Q: The target is large ribosomal subunit protein uL24 from Pseudomonadota, or possibly one domain of it: MKPVAQKKRPKFGIKKGDQVQVIAGKAKGQVGEVLRVDPLRHVVHVKNVNMQMRHTKPRREGQQGGIVPQEGPLHISNVLKFCPSCERGVRKICTDNKGCPNYRKKQA
The starting binder is a nanobody: QVQLVESGGGLVRTGGSLRLSCAASGSITIHNLRKWYRQAPGLQREWIATILNDTVGAYASSVEGRFTGSRENEETVYLYLNNLEPEDTAVYYCEVRDLVREVTYWGQGTQVTVSS
Where do they meet?

A: The site spans the target's strand residues Gln19, Gln21, Gly29, Gln30, Val31, Phe82 and Glu87, and its loop residues Lys28, Asn48, Val49, Pro84 and Ser85. All structures and outcomes here are model predictions, untested by experiment. Numbering is sequential along each chain, not an antibody scheme. Each candidate is compared with its parent, the best design so far.

Q: Take N53D+R97P. In CDR2, Asn53 hydrogen-bonds to the target's Asn48 and the backbone of Val31 and Lys47. In CDR3, Arg97 forms a salt bridge with target Glu87. What happens?

A: The candidate ranks lower and cannot be placed reliably. Proline removes a charge and constrains the backbone, while aspartate loses a hydrogen-bond donor; either could matter.

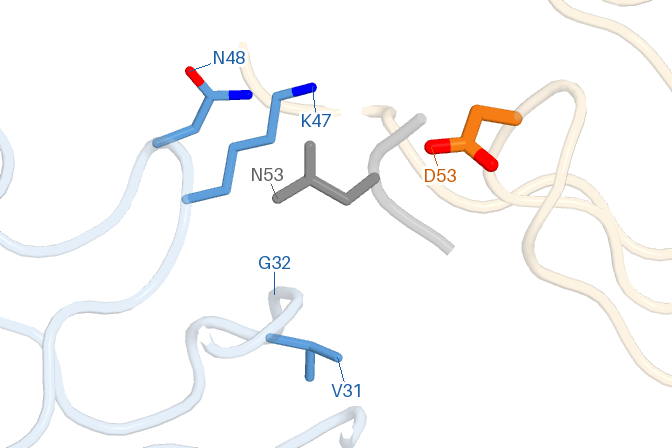
N53D is overlaid on the parent's pose near target Val31, Gly32, Lys47 and Asn48, with the old side chain gray, the new orange and the target blue. Here and below, any dashes link polar atoms that lie close in one sampled model; a bond that most other predictions lack is treated as absent in the text.

Q: What about T55G+L99I? Thr55 grazes target Gln19, and Leu99 rests on target Phe82.

A: Predicted affinity falls, and the binding mode is uncertain. Glycine may loosen CDR2, or isoleucine may fit poorly.

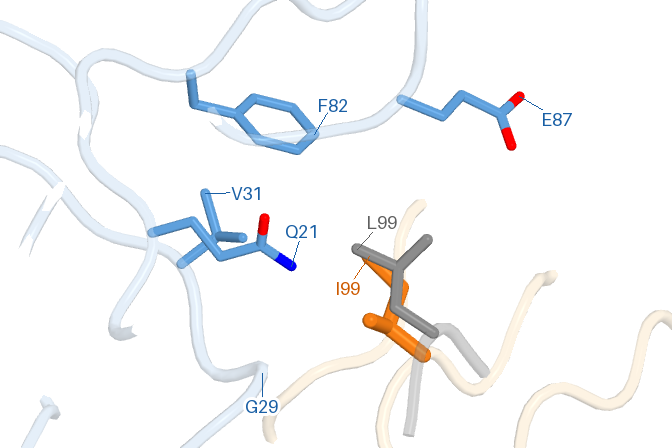
L99I is overlaid on the parent's pose beside target Val31, Phe82 and Glu87.

Q: And T50V, where threonine lies against target Pro84?

A: It is predicted to be tolerated, though not kept. Valine only brushes Pro84. The two side chains are similar in shape, and the hydroxyl seems dispensable in this parent.

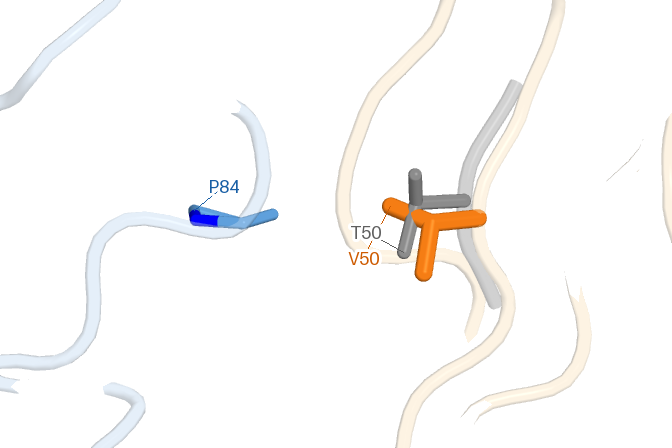
T50V is shown beside target Pro84.

Q: What does N53G do, given Asn53's hydrogen bonds to target Val31, Lys47 and Asn48?

A: The ranking is about unchanged, and the parent stays. Glycine makes no lasting contact. Binder Asp54 stops leaning on target Lys47 and Arg97 loses its salt bridge, while binder Ile30 settles against target Asn48. Those polar contacts apparently add little net benefit, perhaps because water can replace them.

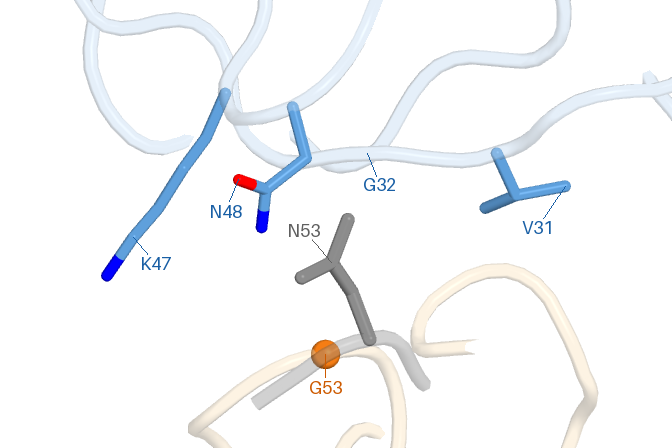
N53G is shown near target Val31, Gly32, Lys47 and Asn48.

Q: How does L33M+L99I fare? Leu33, in CDR1, touches target Phe82 and Glu87, and Leu99 also meets Phe82.

A: The modelled interface deteriorates, with no dependable pose. Both edits retain hydrophobicity, so shape may matter around this aromatic ring.

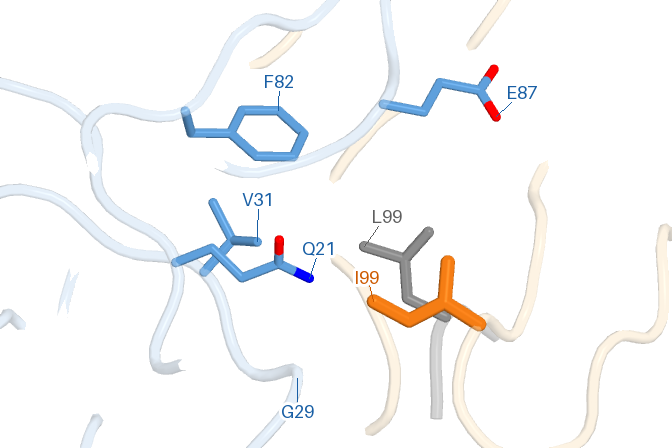
L99I is shown with target Val31, Phe82 and Glu87.

Q: And L33N alone, at that contact with target Phe82 and Glu87?

A: This is predicted to be damaging, and the binder's position becomes unclear. Asparagine is near leucine in size but polar, so it probably covers the ring poorly.

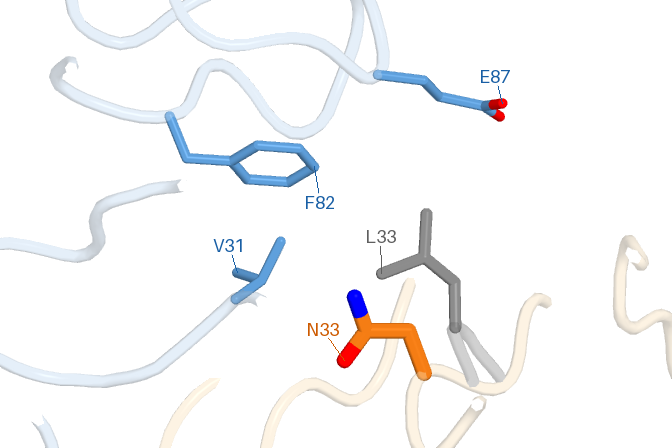
L33N is overlaid on the parent's pose near target Val31, Phe82 and Glu87.

Q: Consider I30L+L99I. Ile30 lightly touches target Asn48, and Leu99 sits on target Phe82.

A: It ranks lower, without a trustworthy pose. Both swaps merely move a side-chain branch, but their effects cannot be separated.

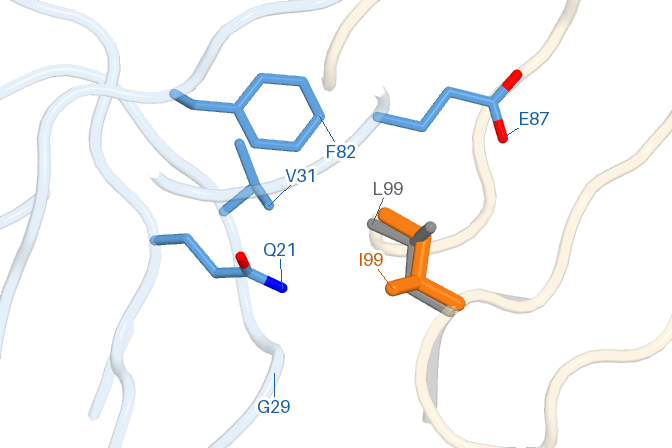
L99I appears beside target Gly29, Val31 and Phe82.

Q: What of L52F+L99I? Leu52 lies against target Gln19 and Phe82, sharing the latter with Leu99.

A: The modelled interaction gets weaker, and no clear arrangement emerges. A ring at 52 might crowd the site, though L99I is again present.

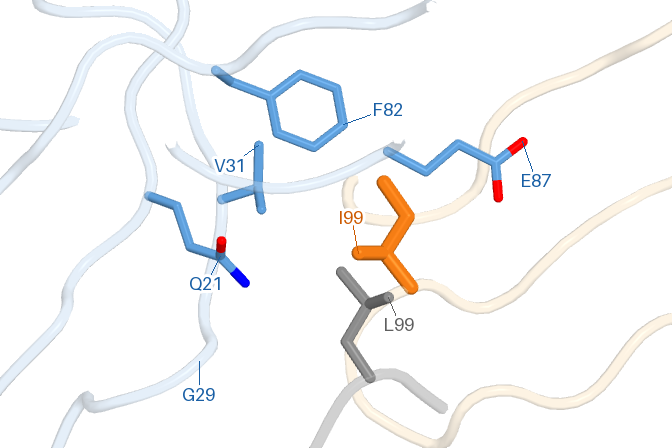
L99I is drawn near target Gln21, Val31 and Phe82.

Q: Suppose those two leucines on target Phe82 become L52F+L99N?

A: Predicted affinity falls, and the pose is unresolved. Added bulk at 52 or polarity at 99 could each spoil a hydrophobic contact.

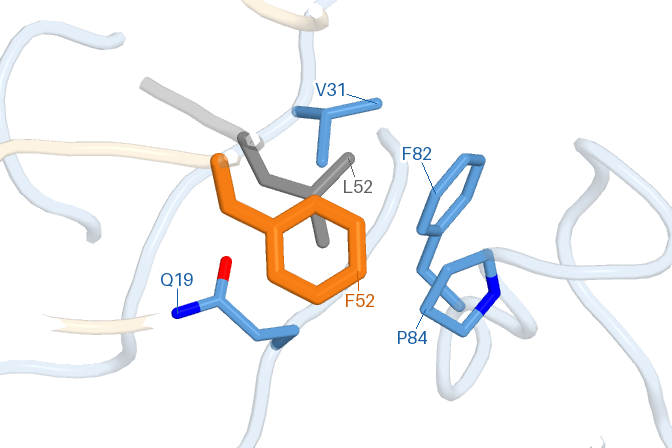
L52F is overlaid on the parent's pose near target Gln19, Val31, Phe82 and Pro84.

Q: How about V56I+G57I? Val56 has no regular partner, and Gly57 skims target Pro84.

A: The ranking holds about level, so the parent remains. Ile56 stays free, while Ile57 reaches target Gln19, Phe82 and Pro84. Binder Ala58 loses its contact with Pro84, which may offset the gain.

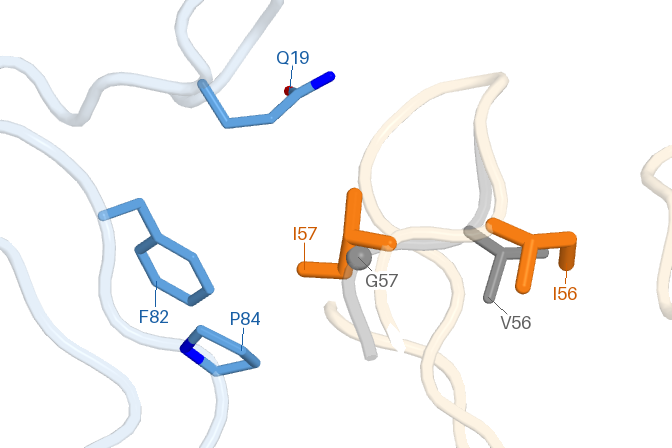
V56I+G57I is shown with target Gln19, Phe82 and Pro84.

Q: And G57T, at the same light contact with target Pro84?

A: The candidate ranks higher and becomes the parent. Threonine still only grazes Pro84, but binder His31 gains a hydrogen bond to the backbone of target Val31. Binder Asn53 loses contacts with target Gly32 and Lys47, and Asp54 no longer leans on Lys47. The loop may be subtly repositioned; the contacts don't explain why threonine does better than the isoleucine pair.

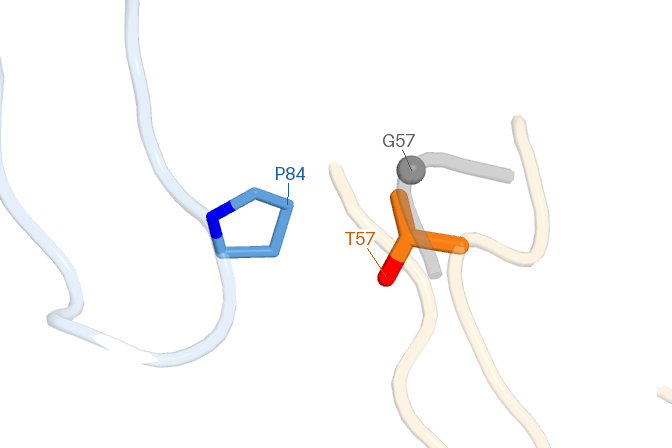
G57T is shown beside target Pro84.

Q: What follows from V56N+A58S? Neither old residue consistently touches the target in this parent.

A: The modelled interface improves greatly, and both edits are carried forward. Asn56 lies against target Gln19, while Ser58 has no persistent partner. Binder Asn53 trades its hydrogen bond to target Val31 for one to Gln19. Binder Leu33 reaches target Pro84, and binder Lys35 hydrogen-bonds to that proline's backbone. Amides plausibly suit Gln19 because they both donate and accept hydrogen bonds, but neither edit can be credited alone.

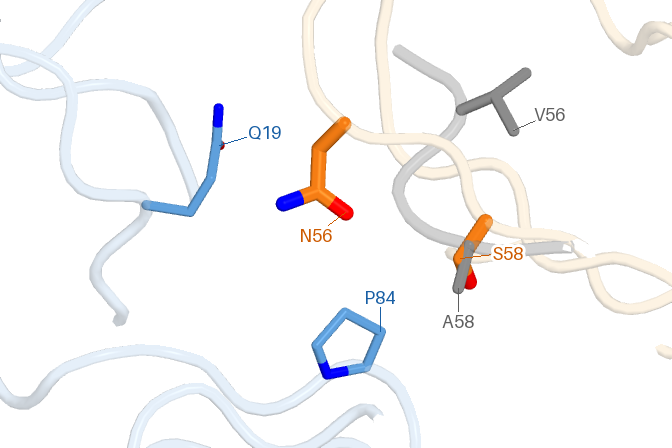
V56N+A58S is shown near target Gln19 and Pro84, with the old binder overlaid on the new pose.

Q: What does L99I do by itself, now that Leu99 touches target Val31 and Phe82?

A: Predicted affinity falls sharply, and no reliable pose remains. Isoleucine branches closer to the backbone and probably cannot fill leucine's place. This edit could account for the earlier losses that include it, although those have a different parent.

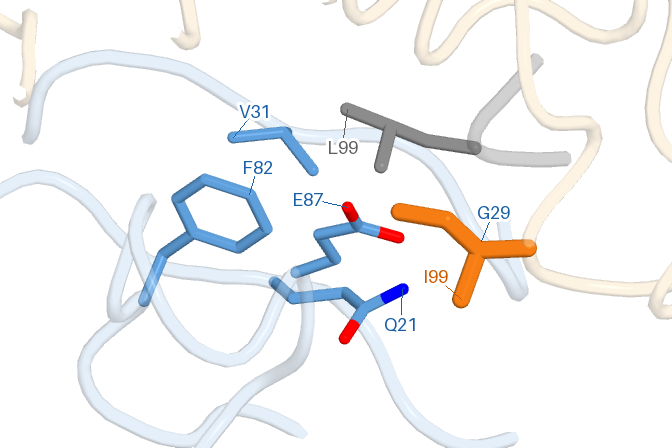
L99I is shown among target Gly29, Val31, Phe82 and Glu87.

Q: And L52M+L99V? Both leucines contact target Val31 and Phe82, and Leu52 also meets target Gln19.

A: It ranks far lower, with its placement in doubt. Valine branches like isoleucine and is shorter, so it may share the problem. Methionine's part is unknown.

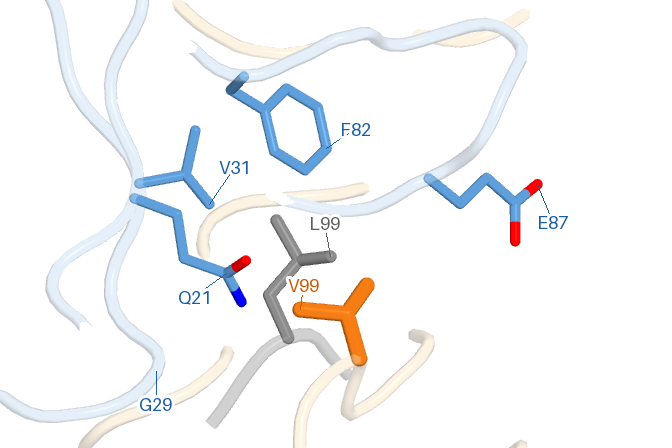
L99V is shown near target Val31, Phe82 and Glu87.

Q: What about V100A, where valine covers target Gly29 and Gln30?

A: The modelled interaction gets much weaker, and the pose is uncertain. Glycine leaves the target's backbone exposed for close packing, and alanine is probably too small to cover it.

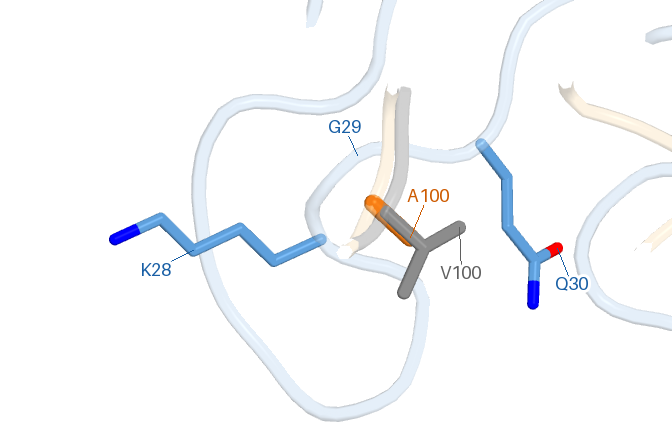
V100A is shown beside target Lys28, Gly29 and Gln30.

Q: Take L52I+N53K. Leu52 touches target Gln19, Val31 and Phe82, and Asn53 hydrogen-bonds to Gln19.

A: The pair is predicted to be very damaging. Ile52 keeps Gln19 and Phe82 but exchanges Val31 for target Pro84. Lys53 drops the hydrogen bond and only brushes target Lys47 and Asn48. Binder Leu33 and Lys35 lose Pro84, and Asn56 loses Gln19. Altered branching or a positive charge near Lys47 could be responsible.

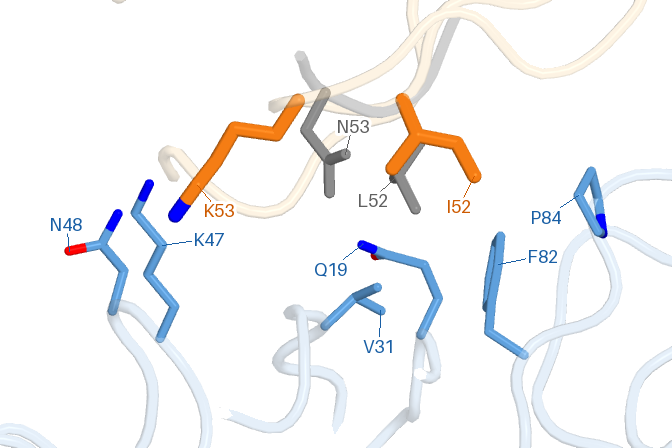
L52I+N53K is shown with target Gln19, Val31, Lys47, Asn48, Phe82 and Pro84.

Q: How does T55R+T104S fare? Thr55 now hydrogen-bonds to target Gln19 and Glu33, while Thr104 has no regular partner.

A: Predicted affinity rises, making this the parent. Neither new residue holds a target contact, but the pose shifts. Binder Thr50 now touches and hydrogen-bonds to target Glu87, binder Glu95 is no longer close to that like charge, and binder Ile30 meets target Asn48. Binder Leu33 and Lys35 give up target Pro84. A better setting for Glu87 may explain the gain, though which edit causes it is unclear.

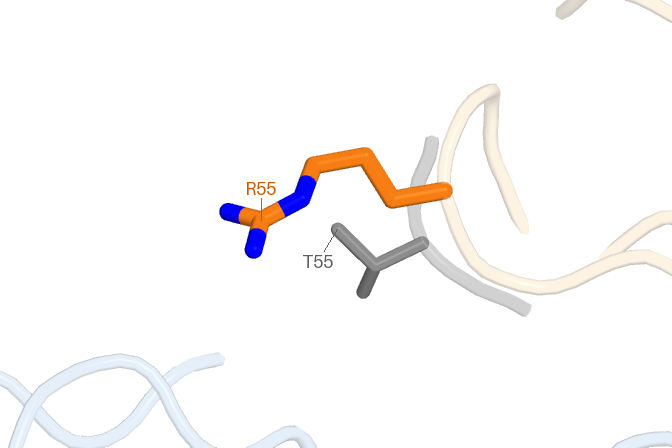
T55R is shown with the old binder overlaid on the new pose and no target residue close enough to draw.

Q: And I30A+N53Q? Ile30 rests on target Asn48, and Asn53 hydrogen-bonds to target Gln19.

A: The modelled interface deteriorates badly. Neither replacement keeps a contact, and the pose moves. Binder Leu99 regains target Phe82, but Thr50 loses target Glu87 and Asn56 loses its hydrogen bond to Gln19. Alanine may be too short, or glutamine too long for the amide network.

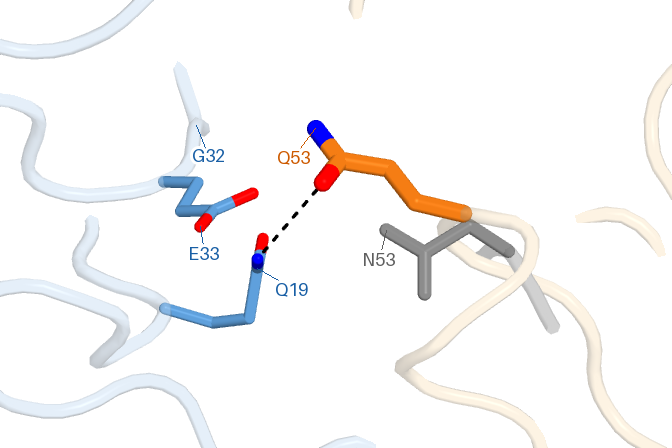
N53Q is shown near target Gln19, Gly32 and Glu33.

Q: Which design is best overall?

A: The one carrying T55R+V56N+G57T+A58S+T104S, which ranks far higher than the start and has a confidently predicted interface.
Its sequence is: QVQLVESGGGLVRTGGSLRLSCAASGSITIHNLRKWYRQAPGLQREWIATILNDRNTSYASSVEGRFTGSRENEETVYLYLNNLEPEDTAVYYCEVRDLVREVSYWGQGTQVTVSS

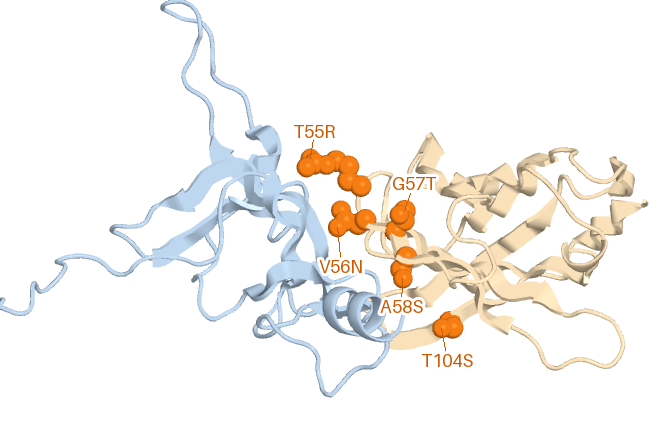
The final complex shows the target in pale blue, the binder in pale orange and the side chains that differ from the start as orange spheres.

Q: What does this target want from a binder?

A: The predictions favor a closely fitted hydrophobic center: binder Leu33, Leu52 and Leu99 over the target's Val31 and Phe82, with binder Val100 covering target Gly29 and Gln30. Single edits support leucine at 33 and 99 and valine at 100; Leu52 is only ever changed alongside another residue.

Around that center, they favor short polar partners. Binder Asn53 and Asn56 hydrogen-bond to target Gln19, binder His31 to the backbone of target Val31, and binder Ser58 to target Ser85. Target Glu87 takes a salt bridge from binder Lys35 and a hydrogen bond from Thr50. Threonine is preferred to glycine at binder position 57. Positions 50 and 53 tolerate an edit in the starting design, but that freedom may not survive their later contacts.

The predictions argue against a polar residue at 33, branching near the backbone at 99 and a smaller side chain at 100. Lengthening residue 53 or placing an acid near target Glu87 also looks unfavorable, on less direct evidence.